Biochemist: What are we starting from?

The target, a peptidyl-prolyl cis-trans isomerase from leotiomyceta: MGKNNAKASGGDKKAKGNQKGGDAKGTDKGKMKGGQSINVRHILCEKFSKKEEALEKIRNGSKFDDVAREYSEDKARAGGSLGWKNKGDLDPSFEEVAYGLEESSTGKPVIGEAKTGFGYHIIMVEGRK

The starting minibinder, 63 residues long: DEELIAVFAEYDERDPDYGPQTAFLINYGAIMRRMGVTDKERFFSAFRRYKREREARLARAAQ

The two are predicted to dock like this:
Amino acid sequence: MGKNNAKASGGDKKAKGNQKGGDAKGTDKGKMKGGQSINVRHILCEKFSKKEEALEKIRNGSKFDDVAREYSEDKARAGGSLGWKNKGDLDPSFEEVAYGLEESSTGKPVIGEAKTGFGYHIIMVEGRK
Amino acid sequence: DEELIAVFAEYDERDPDYGPQTAFLINYGAIMRRMGVTDKERFFSAFRRYKREREARLARAAQ
């Protein structure tokens, strides 16, 4: 379970050898060193209590994008979608949380939380590339 | 910081479906690099001013 940037994850011992794409098949699975893009959504609330209400709805099974349309103060129409972002594009506190999240979907989101000078954020990542 | 305020206006127009908070969140790094600002306090002080002025402009335009 190494999430540390040390080489604690002894590499890929399973030797799956075959590379199919010519892309950067780096050994940095689950660890971000920059240069990767994330497809990210957020819910932004200026008030902590509003953010807690949104979070409770997600915990109760509401879809992330539906909750974003109801609760987010900026990206309501797009279901909170920010699109594809590169390392260094976003507020650092937000970005740190976002890059640590597993990929998930709006129906079963894996979420993180950040507070920035913009307000309170609930964050999910839909894709990495 | 008048120059930073002008840049905020530029990014706000670029992403019209966002509010300024989201527009500047997603362009935070680009704005900081373009303006040579590394101090987030300076960024957010200017952001709060921009937001106040933006709200005043919108209130006038709504008449």
């Amino acid at each position: 379970m190494g999430k540390n940037n040390a080489k604690a994850s002894g590499g890929d011992k399973k030797a799956k050898g075959n590379q199919k794409g010519g892309d950067a098949k780096g050994t940095d699975k689950g660890k971000m060193k920059g240069g990767q893009s994330i497809n990210v959504r957020h819910i932004l609330c200026e008030k902590f209590s509003k953010k807690e209400e949104a979070l409770e709805k997600i915990r109760n099974g509401s879809k992330f994008d539906d909750v974003a349309r109801e609760y987010s103060e900026d990206k309501a129409r797009a279901g909170g979608s920010l699109g594809w972002k590169n390392k260094g594009d976003l507020d650092p506190s937000f970005e740190e949380v976002a890059y640590g999240l597993e990929e998930s979907s709006t129906g079963k989101p894996v979420i993180g939380e950040a507070k920035t000078g913009f307000g309170y954020h609930i964050i999910m990542v839909e894709g990495r590339k | 910081d008048e120059e930073l305020i002008a840049v905020f206006a530029e990014y706000d127009e670029r992403d019209p479906d966002y509010g300024p908070q989201t527009a500047f969140l997603i362009n935070y790094g680009a704005i900081m690099r373009r303006m040579g600002v590394t101090d987030k306090e300076r960024f957010f002080s200017a952001f709060r001013r921009y937001k106040r002025e933006r709200e005043a402009r919108l209130a006038r335009a709504a008449q």

Structural biologist: All the structures and binding outcomes here are computed predictions rather than measurements. The binder's second helix does most of the work. Its L25 nestles among target D91, F94, F118 and H121, its T22 hydrogen-bonds to target H42 and D74, and its Y28 and G29 make backbone hydrogen bonds with target D89. From the third helix, F43, F44 and F47 gather around target F118, while K51 forms a salt bridge with target E46.

Biochemist: What do P16A and F24L do to the binder?

Structural biologist: They are predicted to improve binding, and this design becomes the template, the one we build on. L24 keeps the phenylalanine's contact with target F118, A16 grazes target K75, and binder Y18 now meets target L82. Removing proline may let the loop settle, but either substitution could be responsible.

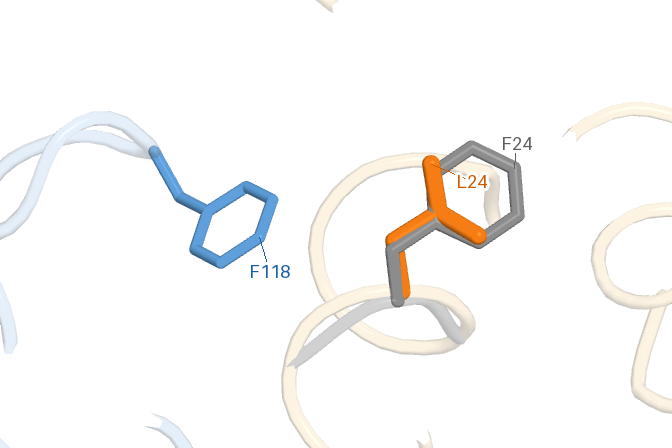
F24L beside target F118, with the old side chain gray, the new one orange and the target blue. Only one of the repeated predictions is pictured each time, with dashes for its possible hydrogen bonds; the text follows the consensus of the predictions, so the two can differ.

Biochemist: And I26N with N27T?

Structural biologist: Predicted binding is greatly reduced, with no reliable placement of the binder. I26 lies against target L82, K85 and L90, whereas N27 only brushes target D89, so I suspect the polar asparagine at 26.

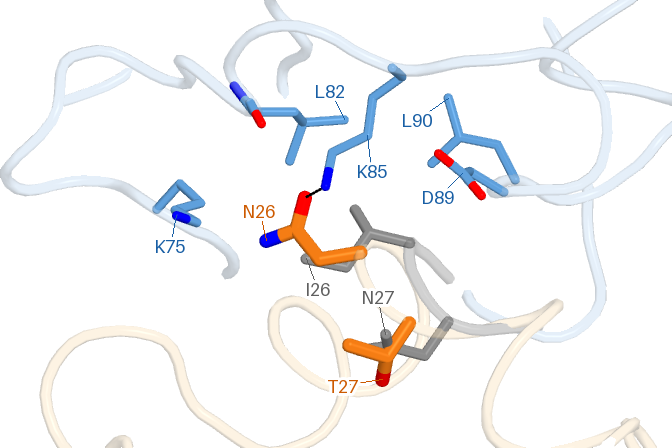
I26N and N27T with target L82, K85, D89 and L90.

Biochemist: What about D17T and Q21A?

Structural biologist: Predicted binding is essentially unchanged, so the template stays. A21 still touches target F118 but gives up glutamine's contact with target L44 and hydrogen bond to target E46. T17 remains peripheral, and binder Y18 loses its contacts. Why these losses cost so little is unclear.

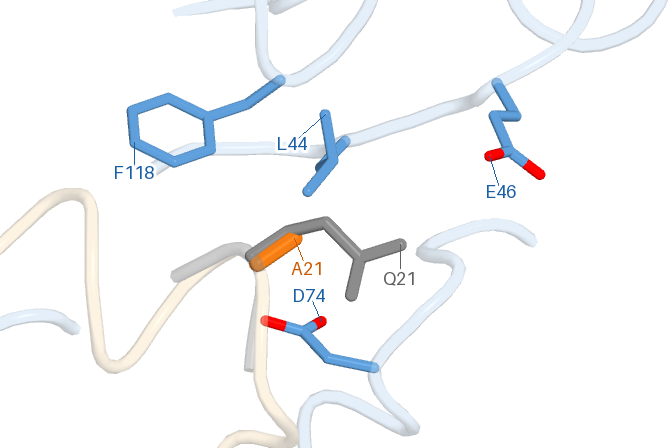
Q21A with target L44, E46, D74 and F118.

Biochemist: How does G19D fare?

Structural biologist: It scores far below the template and has no dependable pose. The loop glycine just skims target K75. Aspartate may crowd that spot or restrict the loop, and it brings negative charge near target E73 and D74.

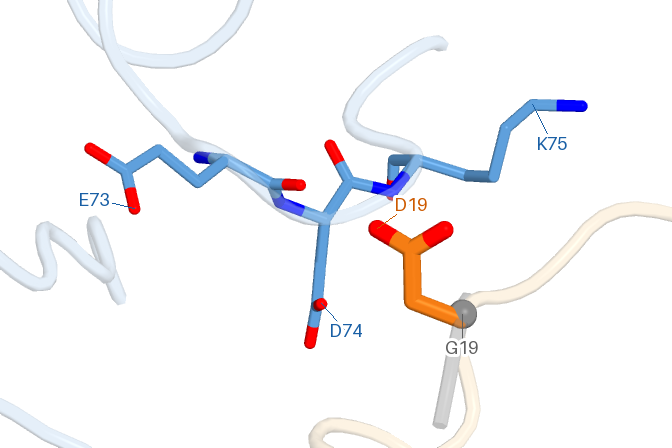
G19D laid onto the template's pose, with target E73, D74 and K75.

Biochemist: And G29V, in the second helix?

Structural biologist: That is predicted to impair binding severely, leaving the binder's position uncertain. G29 comes close enough to hydrogen-bond with the backbone of target D89, probably leaving no room for a branched side chain.

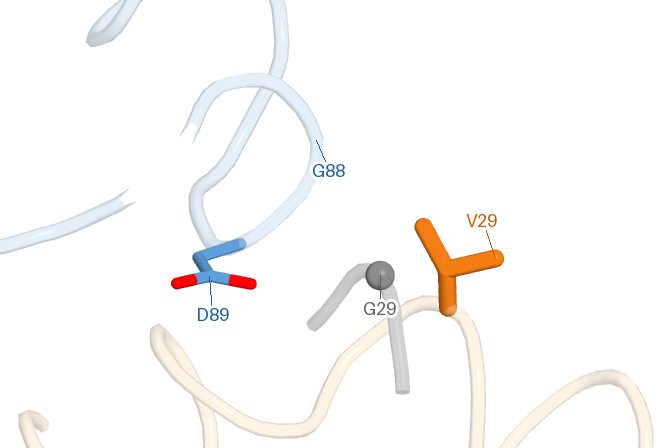
G29V with target G88 and D89.

Biochemist: What happens with L25E?

Structural biologist: Predicted binding drops sharply, and no convincing complex emerges. Leucine suits the largely nonpolar pocket formed by target F94, F118 and H121. Burying a carboxylate there is likely to be costly.

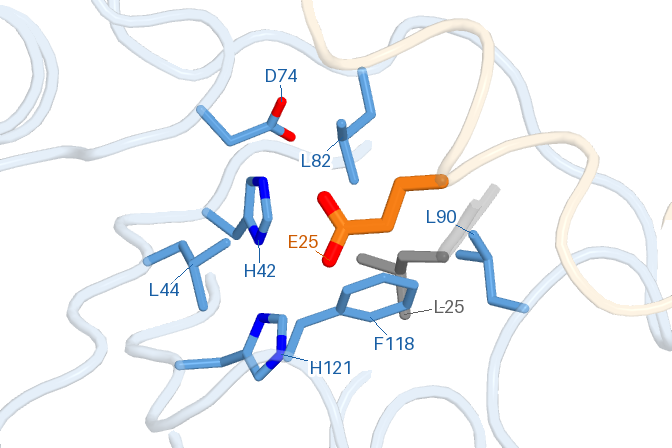
L25E with target L44, L90, F118 and H121.

Biochemist: Take I26R with F43L.

Structural biologist: This design scores below the template. R26 hydrogen-bonds to the backbone of target L82, but loses isoleucine's contact with target L90 and puts positive charge near target K85. The smaller L43 no longer holds target F118. Either could outweigh a new salt bridge between binder D17 and target R77.

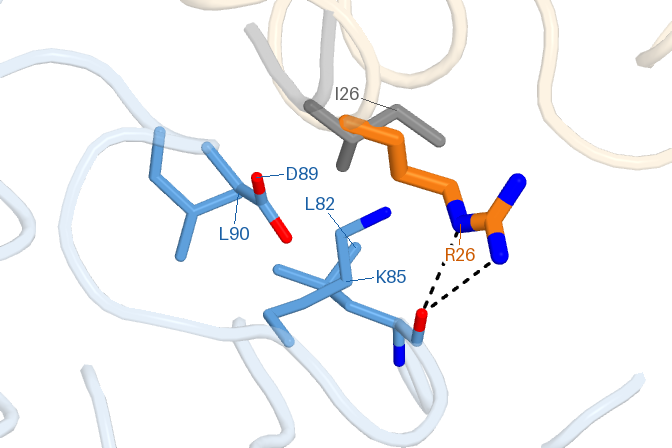
I26R with target L82, K85 and L90.

Biochemist: What does Q21R do?

Structural biologist: It is predicted to improve binding and gives us a new template. Arginine keeps the contacts with target L44 and F118, and replaces a hydrogen bond to target E46 with salt bridges to both E46 and E73. It also hydrogen-bonds to the F118 backbone. A long, positive side chain appears well matched to this acidic patch.

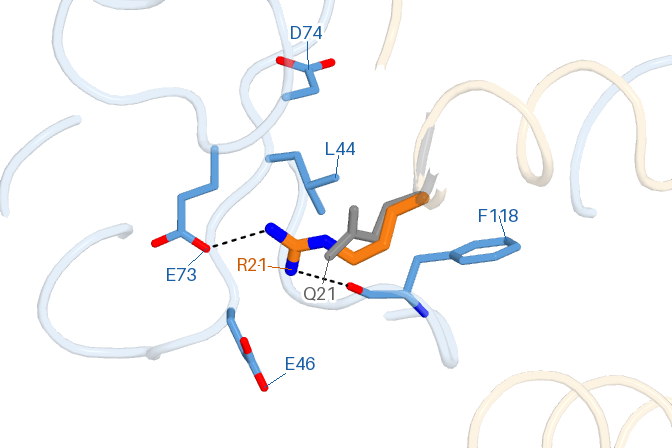
Q21R with target L44, E46, E73 and F118.

Biochemist: Suppose we combine G19V and R21L.

Structural biologist: Predicted binding is much reduced. L21 retains target L44 but forfeits both salt bridges. V19 presses against target D74, and the binder's loop loses its backbone bonds to target K75. Since alanine is tolerated at 21 in an earlier pair, replacing the glycine may account for much of the drop.

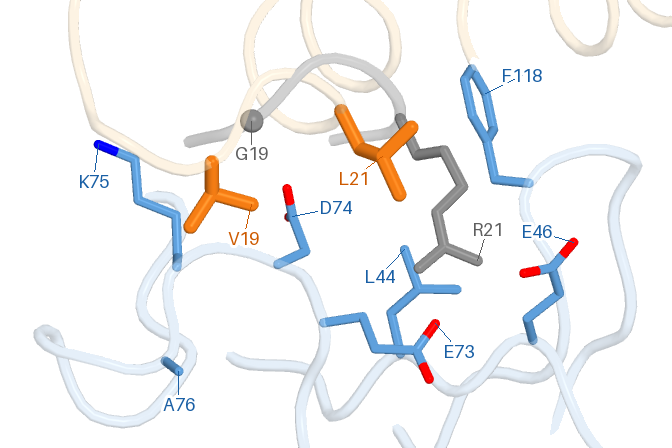
R21L and G19V with target L44, E46, E73, D74 and K75.

Biochemist: And F44Y, in the binder's third helix?

Structural biologist: It scores below the template. The ring still rests against target G117 and F118, and its hydroxyl adds a hydrogen bond to target D91. The contacts don't explain the decline, though that bond may not repay the cost of displacing water.

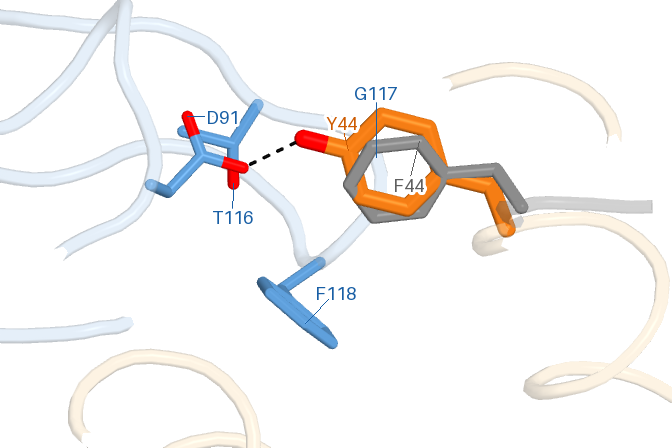
F44Y with target D91, G117 and F118.

Biochemist: What about L25W and I26F?

Structural biologist: Together they are predicted to impair binding badly, and the binder finds no clear seat. Both rings are hydrophobic, but one or both may be too bulky for the spaces that leucine fills by target F94 and isoleucine by target L82.

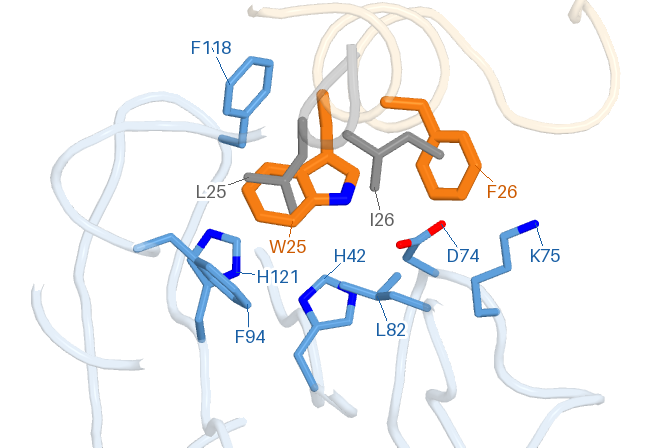
L25W and I26F with target L82, F94, F118 and H121.

Biochemist: How do I5L and G29A compare?

Structural biologist: They score far below the template. Position 5 makes no lasting target contact with either residue. A29 keeps the backbone bond to target D89 and adds a side-chain contact, but binder L25 loses its hold on target D91. Even a methyl may nudge the helix away, consistent with G29V, although I5L could contribute.

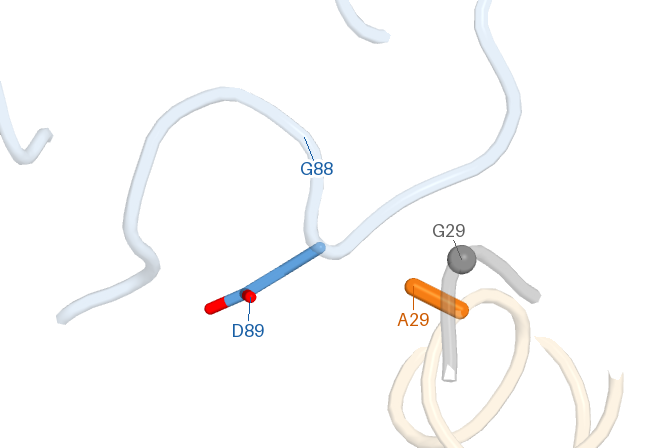
G29A with target G88 and D89.

Biochemist: And N27E with F44M?

Structural biologist: Predicted binding falls steeply, without a trustworthy pose. Glutamate could repel target D89, which N27 lightly touches, and methionine removes a flat ring from target G117 and F118. This pair can't separate those effects.

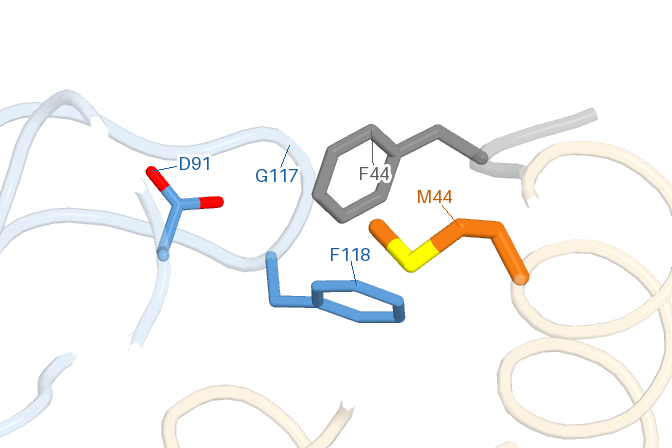
F44M with target D91, G117 and F118.

Biochemist: What comes of E2P and P20F?

Structural biologist: Predicted binding is improved, and both pass into the template. Position 2 stays off the interface, and F20 makes only a glancing contact with target D74. A few contacts even disappear, including binder L25's backbone bond to target D91. The gain has no obvious source at the interface and may reflect the binder's own shape.

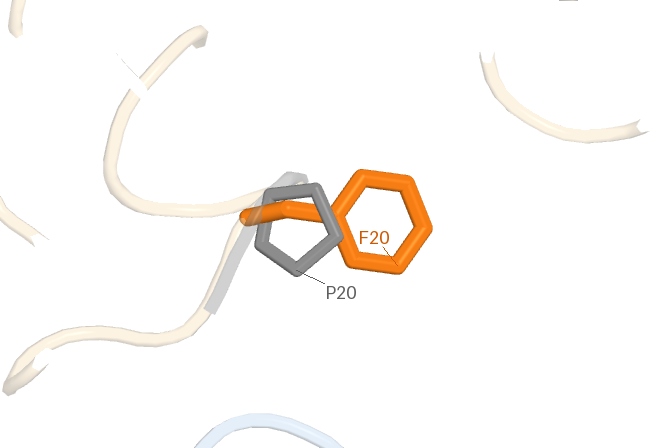
P20F, with no target residue close enough to be drawn.

Biochemist: How about Y18R and R21K?

Structural biologist: The pair is predicted to impair binding. K21 preserves the salt bridges to target E46 and E73, but lacks the one arginine makes to target D74 in this template. R18 trades tyrosine's contacts with target L82 for a hydrogen bond to the backbone of target S81. Either loss could matter.

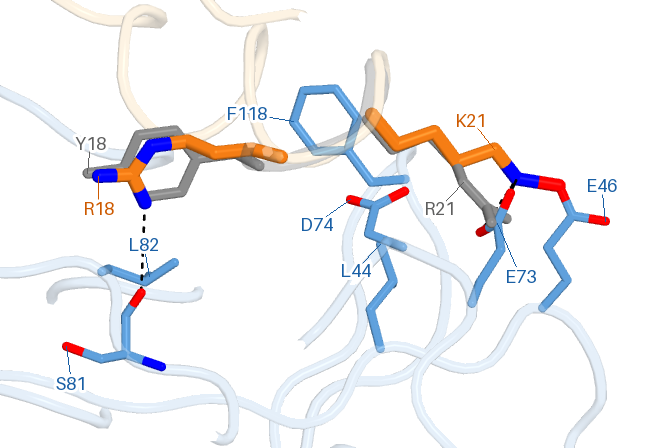
R21K and Y18R with target E46, E73, D74, S81 and L82.

Biochemist: And L24A with K51Y?

Structural biologist: That design scores well below the template, with no settled binding position. Alanine offers target F118 less surface than leucine, and tyrosine cannot replace lysine's salt bridge to target E46. I can't divide the blame between them.

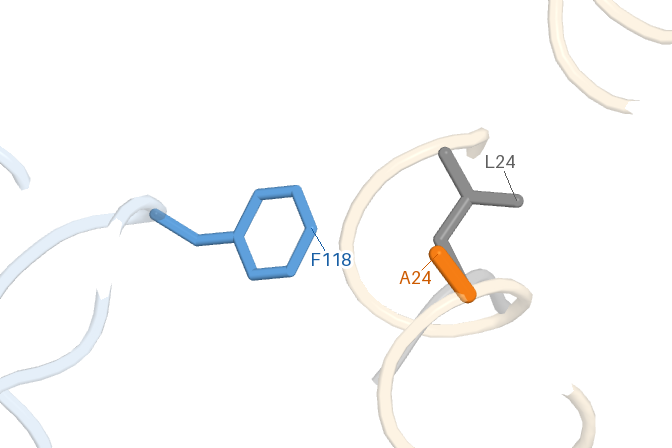
L24A beside target F118.

Biochemist: What do D17E and S45A give?

Structural biologist: They are predicted to improve binding, so both join the template. E17, like the aspartate, only skirts target K75 and R77, and position 45 has no persistent target contact. Binder Y18 even loses a hydrogen bond to target L82. Alanine might steady the third helix, but the contacts offer no explanation.

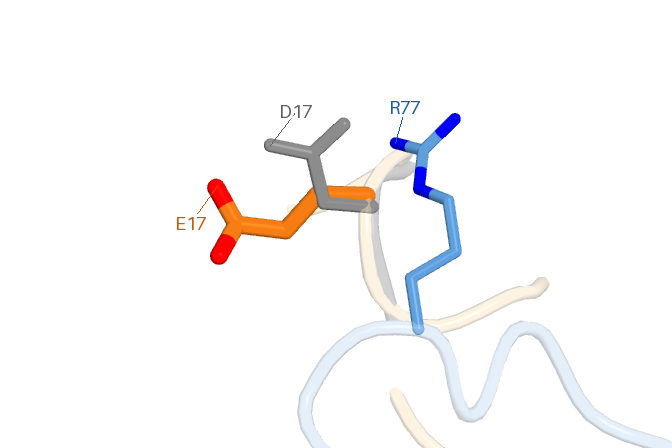
D17E near target R77.

Biochemist: And P2E together with F44Y?

Structural biologist: Predicted binding is reduced. Position 2 remains away from the target, and Y44 again hydrogen-bonds to target D91. Binder I26 regains target L90, but binder R21 loses its salt bridge to target E73 and Y28 its backbone bond to target D89. The decline agrees with F44Y alone, though P2E may play a part.

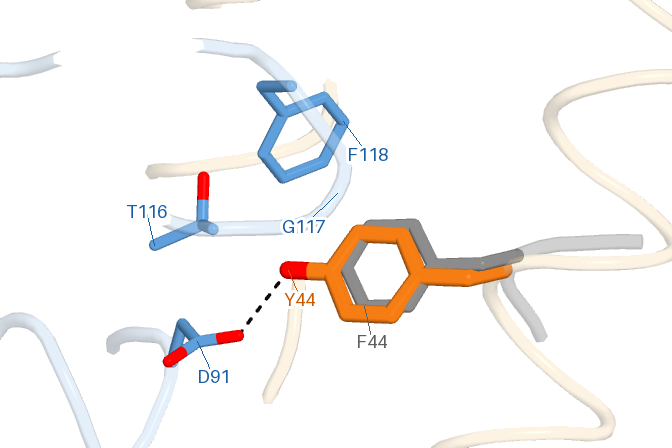
F44Y with target D91, T116, G117 and F118.

Biochemist: Which design comes out best overall?

Structural biologist: The one carrying E2P, P16A, D17E, P20F, Q21R, F24L and S45A. It scores far above the start, and its interface is predicted with confidence.

Its sequence: DPELIAVFAEYDERDAEYGFRTALLINYGAIMRRMGVTDKERFFAAFRRYKREREARLARAAQ

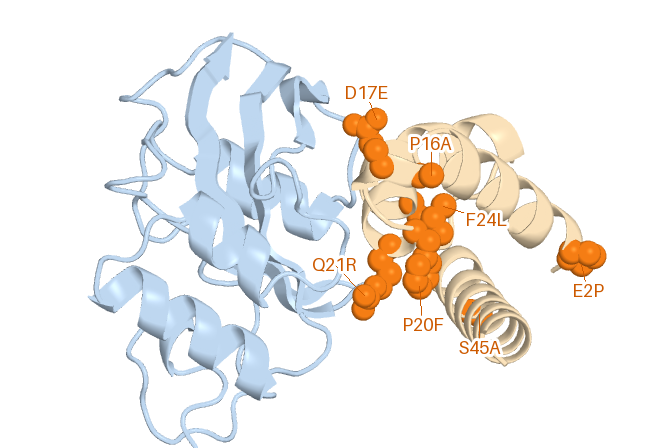
The final complex, with the target pale blue, the binder pale orange and side chains that differ from the start as orange spheres.

Biochemist: So what does this target want from a binder?

Structural biologist: The predictions favor a closely fitted helix with moderately sized hydrophobic side chains: leucine at 25 among target L90, F94, F118 and H121, and isoleucine at 26 against target L82 and K85. Binder L24, F43, F44 and F47 surround target F118, with phenylalanine preferred over tyrosine at 44. Arginine at 21, the only gain traced to a single substitution, engages target E46 and E73, and binder K51 also pairs with E46.

Glycine is favored at 19 and 29, where a side chain seems to disturb the fit. Binder Y18, T22, Y28 and R33 supply hydrogen bonds throughout the site, though they are never varied alone.

The predictions argue against negative charge at 19 or 25 and, less firmly because the substitutions come in pairs, against polar residues at 26 or large rings at 25 and 26. An extra hydrogen bond is no guarantee of better predicted binding.